A binder to this site on 7,8-dihydroneopterin aldolase, a folate biosynthesis enzyme from Pseudomonadota, had to cover a chemically mixed surface. Acidic and basic side chains lay among aromatic and aliphatic ones, next to a proline-containing loop with exposed backbone groups. Shielding nonpolar atoms from water is generally favorable, whereas shielding polar ones is costly unless they find new partners, and here the two kinds were close neighbors.

The target sequence was: MRTSISIQGLQLFGHHGLYEEERRLGQRFLFDVRCHLAEVRSHRDDRLERSIGYDRLADDVARISGARKFQTVEALAEDIARGLLGAYPPIASVEVGVSKACPPMAHVLQAARVEIAMSRDEL

The starting design was a 63-residue minibinder: GNYFDYLFNYVIAKAKQFGMKELHKEEVREHLRDVLEHAKKNGEDPEEVAEEFIKYLKERFGQ

This is the structural model for those sequences.
């Protein structure tokens, strides 16, 4: 049985970006995370320790995003992926999406986004 | 209206002086709102924050 747990559209204020003022002032980022768990035969024992609480998952994304300032969204996404794999042994692989909600640029966009996928074997 | 609208209009007036186009106005409004809300939580002076934001816009849009 394959199980995934995800949070989508988590909004966090962060201090990431290429420009110094961008990092100083901050902006709103959106995070999507999908955790693919190690295979199990059943969830009928109804126990959380074989899974991940999505409230705790969101708290960990917030903690990791808040712990360091990155110049690139790719590095932020990788740091989140590595942190989640390290924190949750049941995760076999994780997908992380990070978006700048309101990027000021010459073109009008809904968002600028990076997605990465990382397996435990890549740690 | 309100104090946010005052600061936003000030920021836009300055940004137009260095060539920011009208089409960016709504994206800038949302970004400034987020920045000022965060700054308020941290007890920062909103007028000083608006000036830093103008400097950022000048780096992004100015020539």
């Amino acid at each position: 049985m394959r199980t995934s747990i995800s949070i989508q559209g988590l909004q966090l204020f962060g201090h990431h970006g290429l420009y110094e003022e961008e990092r100083r002032l901050g902006q709103r980022f959106l995070f999507d995370v999908r955790c693919h768990l190690a295979e199990v035969r059943s969830h009928r024992d109804d126990r959380l320790e074989r899974s991940i609480g999505y409230d705790r998952l969101a708290d960990d994304v917030a903690r990791i995003s808040g712990a360091r300032k990155f110049q690139t969204v790719e590095a932020l996404a990788e740091d989140i992926a590595r942190g989640l794999l390290g924190a949750y042994p049941p995760i076999a692989s994780v997908e992380v999406g990070v978006s700048k909600a309101c990027p000021p640029m010459a073109h009008v966009l809904q968002a600028a986004r990076v997605e990465i996928a990382m397996s435990r074997d890549e740690l | 209206g309100n104090y946010f609208d005052y600061l936003f209009n000030y920021v836009i007036a300055k940004a137009k002086q260095f060539g920011m186009k009208e089409l960016h106005k709504e994206e800038v409004r949302e970004h400034l709102r987020d920045v000022l809300e965060h700054a308020k939580k941290n007890g920062e002076d909103p007028e000083e924050v608006a000036e830093e934001f103008i400097k950022y816009l000048k780096e992004r849009f100015g020539q």

All structures and effects on binding were computed rather than measured, each verdict reflecting how a structure prediction model rated the interface. Every step was made on, and compared with, the best design up to that point, called the reference.

## Step 1: R60K

Arg60, in the binder's third helix, rested against target Pro104. Replacing it with lysine was predicted to be neutral, and the starting design remained the reference. Lys60 lay against target Tyr19 instead, so one long cationic side chain may simply have traded its contact for a comparable one.

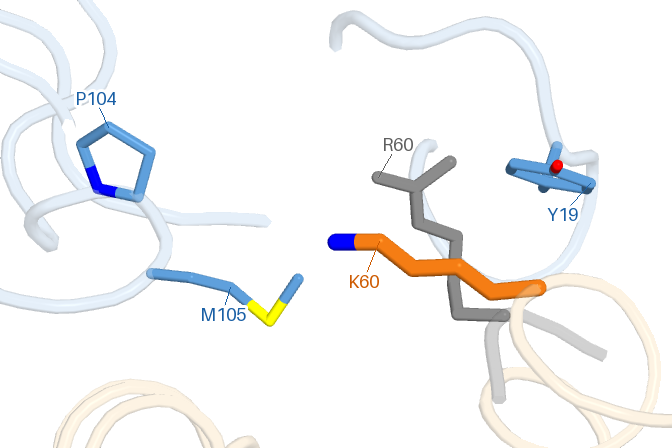
R60K is shown with target Tyr19, Pro104 and Met105, the old side chain in gray, the new one in orange and the target residues in blue. In every panel, a dashed line is a polar contact in that particular model; the text counts only contacts that most of the models share.

## Step 2: E52V

Valine replaced Glu52, a third-helix residue that formed a salt bridge with target Arg24 and touched Leu25. The variant was predicted to bind better and became the reference. Val52 fitted against target Glu21, Arg24 and Leu25, while binder His31 lost its hydrogen bond to the backbone of target Gly26. Nonpolar contact with the leucine and the aliphatic stems of its charged neighbors was probably worth more than the ion pair.

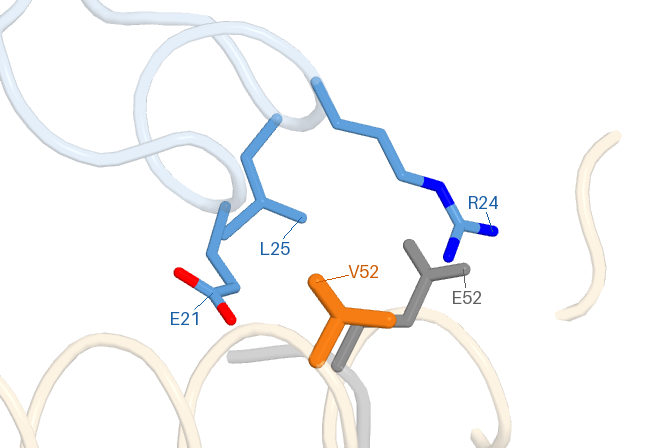
E52V is shown with target Glu21, Arg24 and Leu25.

## Step 3: H38Y

In the binder's second helix, His38 lay against target Phe13 and hydrogen-bonded to His15. Tyrosine at this position left predicted binding essentially unchanged and was not retained. It kept both interactions and added packing against His15, while binder His31 reached target Pro104. The larger ring apparently did much the same job as the smaller one.

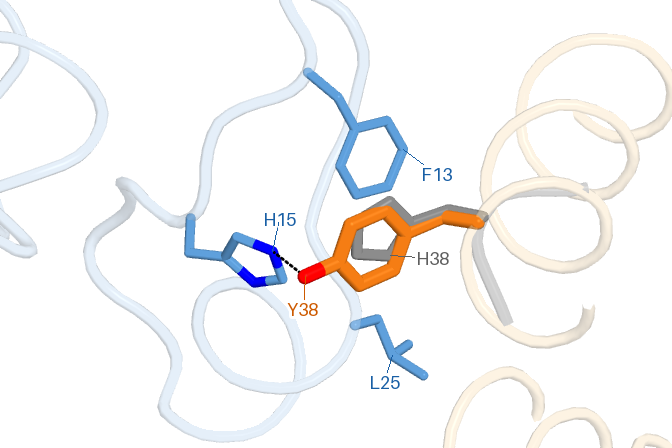
H38Y is shown beside target Phe13, His15 and Leu25.

## Step 4: E59W

Glu59, which touched target Tyr19 from the third helix, was changed to tryptophan. The substitution was predicted to be neutral and was set aside. Trp59 stayed on Tyr19 and hydrogen-bonded to target Glu21, but binder Lys55 lost its salt bridge to that glutamate, and binder Leu23 shifted from target Val108 to Met105. The gain and loss around Glu21 may have cancelled.

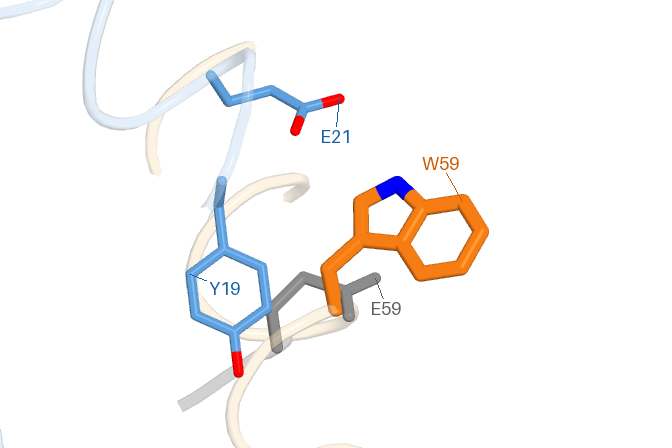
E59W is shown with target Tyr19 and Glu21.

## Step 5: Y56Q

Glutamine was substituted for Tyr56, whose ring projected from the third helix onto target Tyr19, Glu21 and Glu22. This variant was predicted to bind far worse and was discarded. The complex could not be modelled reliably, so no contacts could be assigned to Gln56. A smaller, flexible amide presumably could not replace the broad packing surface of the ring.

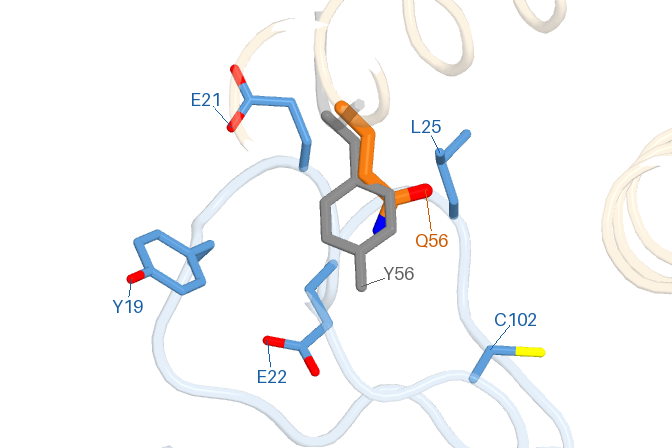
Y56Q is shown with target Tyr19, Glu21, Glu22, Leu25 and Cys102.

## Step 6: E59A

Binder Glu59, still in contact with target Tyr19, was shortened to alanine. No appreciable change in binding was predicted, and the reference stood. Even the methyl group of Ala59 reached Tyr19, which suggested that the glutamate's carboxylate had brought little net benefit.

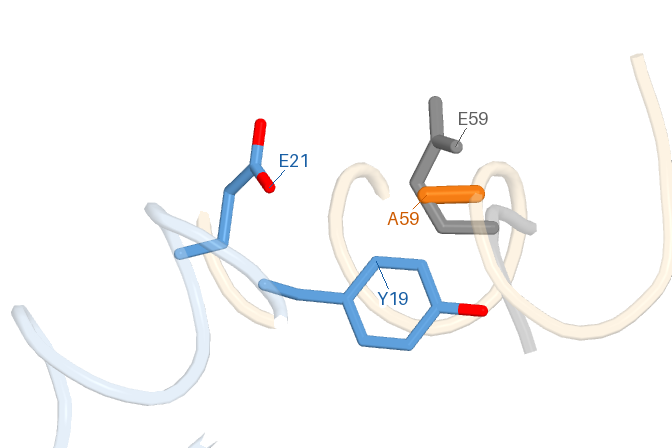
E59A is shown next to target Tyr19 and Glu21.

## Step 7: E27V and E59Q

Two binder glutamates were replaced together. Glu27 in the second helix, which only grazed target Val108 and Leu109, became valine, and Glu59, on target Tyr19, became glutamine. The pair was predicted to improve binding, and both were carried forward.

Val27 met target Cys102, and Gln59 remained on Tyr19. Binder Leu23 left target Val108 for Pro104 and Met105, and binder His31 gained a hydrogen bond to the Cys102 backbone. Removing a charge beside this largely nonpolar target loop may have let the binder settle against it, although neither substitution could be credited separately.

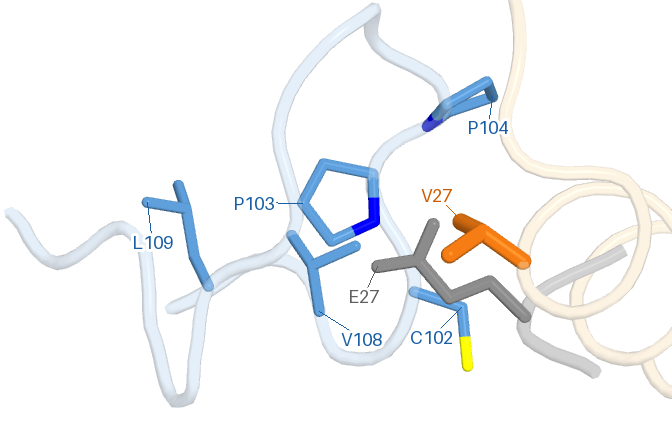
E27V is shown with target Cys102, Pro103, Pro104, Val108 and Leu109.

## Step 8: V49T

Val49 of the third helix, in marginal contact with target Leu25, was exchanged for threonine. The predicted effect was neutral, so valine stayed. Thr49 likewise only brushed Leu25, and a side chain of similar shape at the fringe of the interface probably changed little for the target.

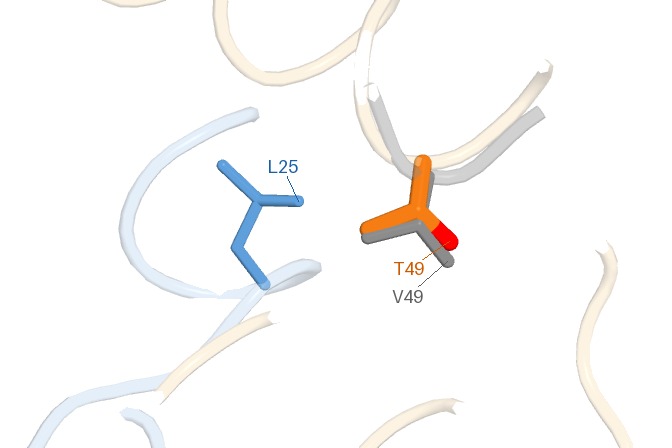
V49T is shown with target Leu25.

## Step 9: Q59K

Lysine took the place of binder Gln59, which leaned on target Tyr19. This substitution was predicted to be beneficial and entered the reference. Lys59 preserved the Tyr19 contact and also lay along target Glu21, forming a salt bridge with it. Charge complementarity was the likely reason: glutamate, tryptophan, alanine and glutamine had all reached Tyr19, but only lysine offered Glu21 a positive charge.

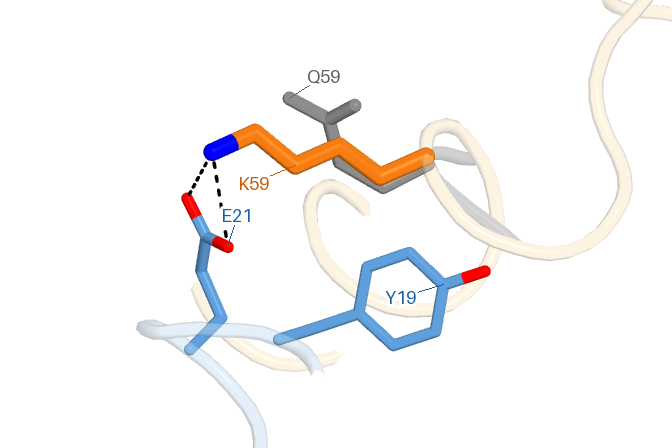
Q59K is shown alongside target Tyr19 and Glu21.

## Step 10: H38D

Binder His38, resting on target Phe13, was changed to aspartate. The variant was predicted to bind about as well as the reference and was not adopted. Asp38 still touched Phe13, and binder Glu44 gained a salt bridge with target Arg24. Meanwhile, binder His31 lost its hydrogen bond to the target Cys102 backbone, and binder Asp34 its packing against target Arg28. Taken with the tyrosine variant, this implied that position 38 had little preference for a ring or a particular charge.

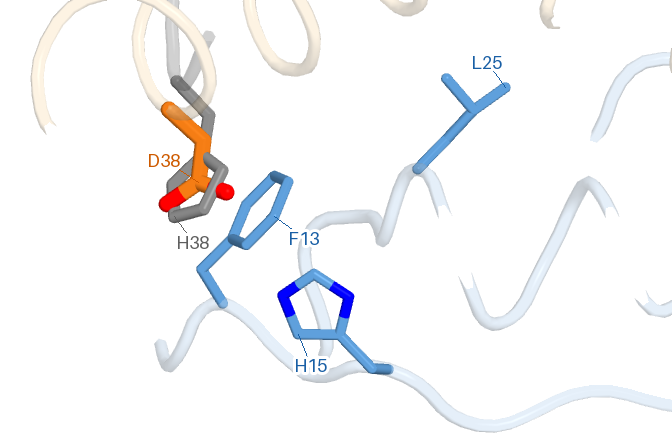
H38D is shown with target Phe13, His15 and Leu25.

## Step 11: E22R

Binder Glu22 lay in a loop, its backbone hydrogen-bonded to that of target Ala106. Reversing its charge with arginine was predicted to be neutral, and the glutamate was kept. Arg22 made the same main-chain bond, which probably explained why the side chain mattered so little. An added contact between binder Val27 and target Val108 brought no evident advantage.

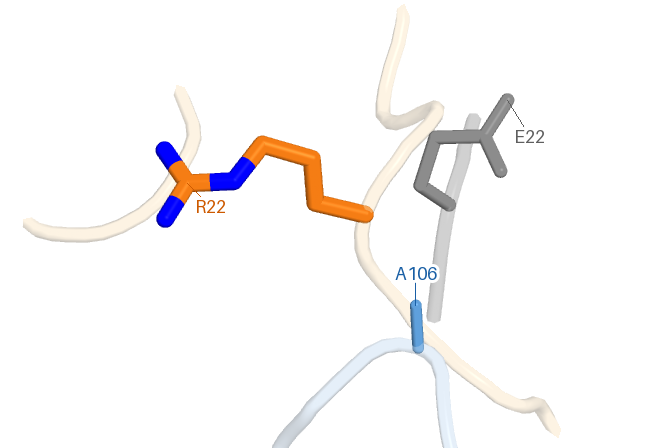
E22R is shown with target Ala106.

## Step 12: R60M

Methionine replaced binder Arg60, which by now touched target Tyr19 and Pro104 and hydrogen-bonded to the Pro104 backbone. The substitution was predicted neither to improve nor to impair binding, leaving the reference unchanged. Met60 lay across Tyr19, Pro104 and Met105, and binder His38 gained a hydrogen bond to target His15. Wider nonpolar contact may have compensated for the arginine's lost hydrogen bond.

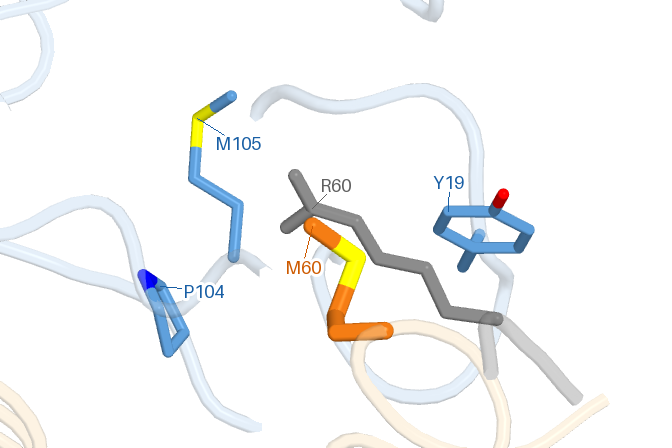
R60M is shown beside target Tyr19, Pro104 and Met105.

## Step 13: H24F

His24, in a binder loop, shared a main-chain hydrogen bond with target Met105 and touched Val108. With phenylalanine in its place, predicted binding was about the same, and histidine was retained. Phe24 instead packed against target Met105 and Ala106, and binder Leu23 also reached Ala106. Binder His31 moved its hydrogen bond from the target backbone at Cys102 to Gly26 and left Pro104, while binder Tyr56 lost its hydrogen bond to target Glu22. The interface seemed to accommodate an alternative arrangement of similar quality.

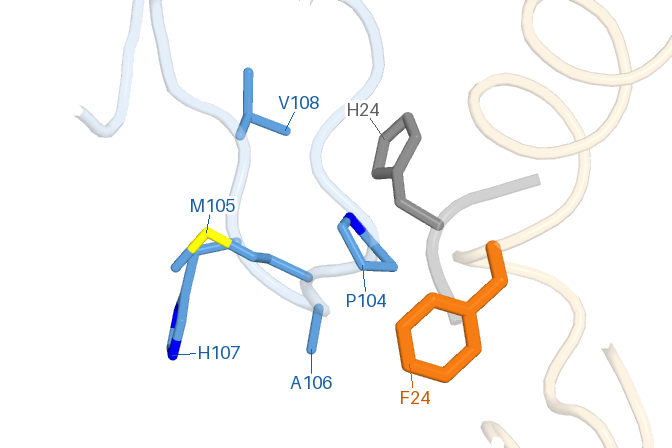
H24F is shown with target Pro104, Met105, Ala106, His107 and Val108.

## Step 14: Y56K

Binder Tyr56 sat among target Tyr19, Glu22 and Pro104, hydrogen-bonded to Glu22. Its replacement by lysine was predicted to be strongly deleterious and was rejected. Lys56 touched target Glu21 and Glu22 but neither Tyr19 nor Pro104. Binder Arg60 gave up its hydrogen bond to the Pro104 backbone and formed a salt bridge with target Glu22, and binder His31 lost contact with target Gln27. As with glutamine, the likely cost was the missing ring, for which a positive charge near two glutamates did not compensate.

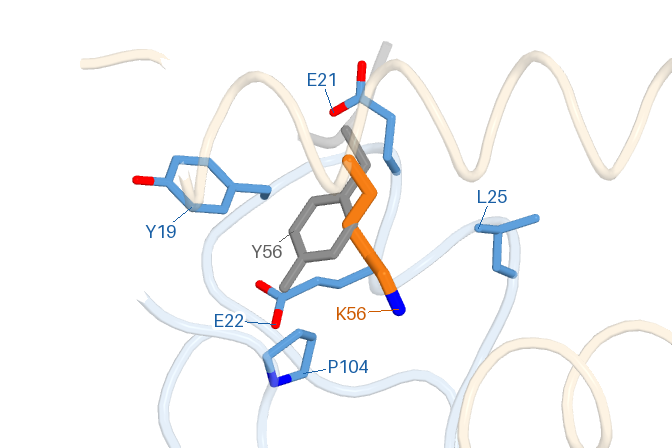
Y56K is shown with target Tyr19, Glu21, Glu22, Leu25 and Pro104.

## Step 15: V27Q and G62K

Binder Val27, on target Cys102, became glutamine, and Gly62, at the end of the third helix with no persistent target contact, became lysine. Together they were predicted to be neutral, and neither was carried forward. Gln27 hydrogen-bonded to the backbone of target Pro103, whereas Lys62 found no lasting partner on the target. A polar contact may have stood in for a nonpolar one at position 27, though opposing effects of the two substitutions could not be excluded.

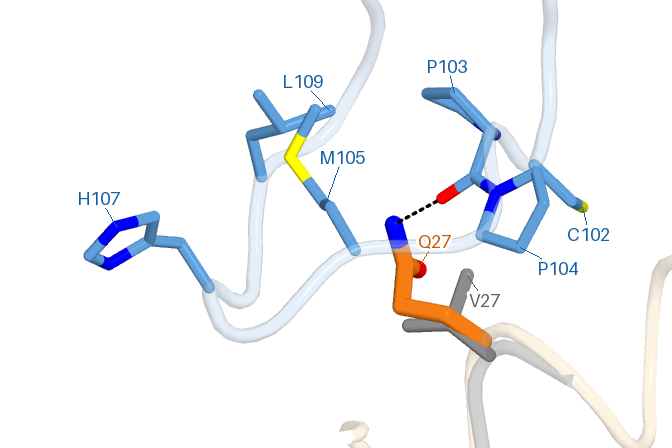
V27Q is shown with target Cys102, Pro103, Pro104, Met105, His107 and Leu109.

## Step 16: F61V

Phe61, which reached target Pro104 from the third helix, was reduced to valine. The variant was predicted to bind better and replaced the reference. Val61 made no consistent contact with the target, while binder Val27 gained one with target Val108. That contact had also appeared in the neutral E22R variant, so the contacts did not explain the result. Possibly the smaller side chain relieved crowding near the target loop.

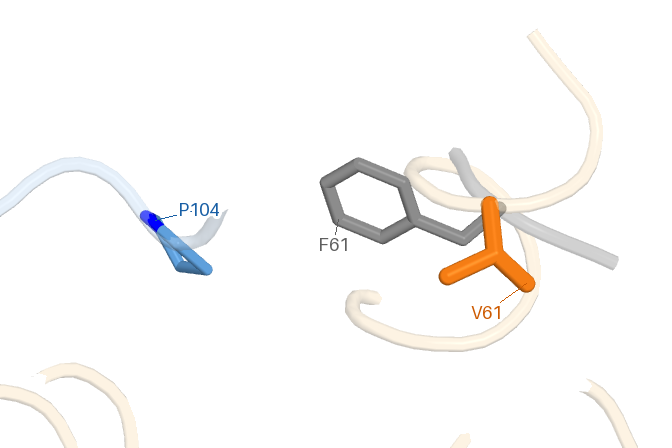
F61V is shown with target Pro104.

## The resulting design

The best design of the series carried E27V, E52V, E59K (by way of glutamine) and F61V. It was predicted to bind far better than the starting design, with a confidently modelled interface.

Its sequence was: GNYFDYLFNYVIAKAKQFGMKELHKEVVREHLRDVLEHAKKNGEDPEEVAEVFIKYLKKRVGQ

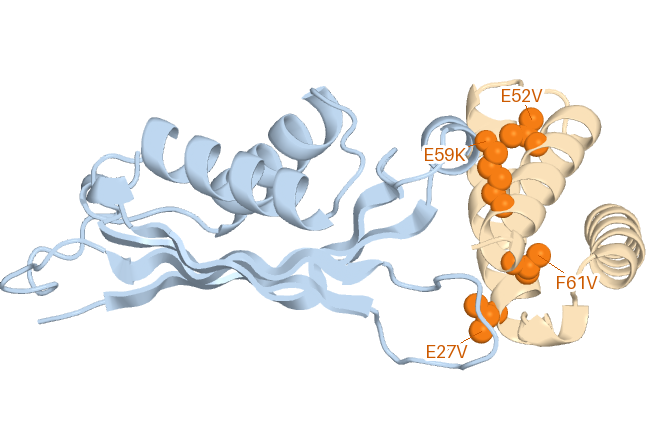
The whole final complex is shown with the target in pale blue, the binder in pale orange and the side chains that differ from the start as orange spheres.

## What the target favored

The predictions most clearly favored keeping tyrosine at binder position 56, where it spanned target Tyr19, Glu22 and Pro104. On the same helix, they favored a compact nonpolar residue at 52, joining binder Val35 and Phe53 around target Leu25, and a lysine at 59 that could both touch Tyr19 and pair with Glu21. Near the target's proline-containing loop, they preferred valine to phenylalanine at 61 and were compatible with an uncharged residue at 27, although that position was never varied alone.

Binder Leu23, His31 and Leu57 also lined this loop, and binder Glu30 and Asp34 paired with target Arg28, but their side-chain requirements went untested. Binder positions 22 and 24, which bonded to the target through the backbone, tolerated the substitutions tried, as did 38, 49 and 60.

The main change to avoid, on these predictions, was exchanging the ring at 56 for a flexible polar or cationic side chain. Glutamate at 52 or 59 and a bulky ring at 61 were also less favored, and an extra contact or hydrogen bond was not in itself a sign of better predicted binding.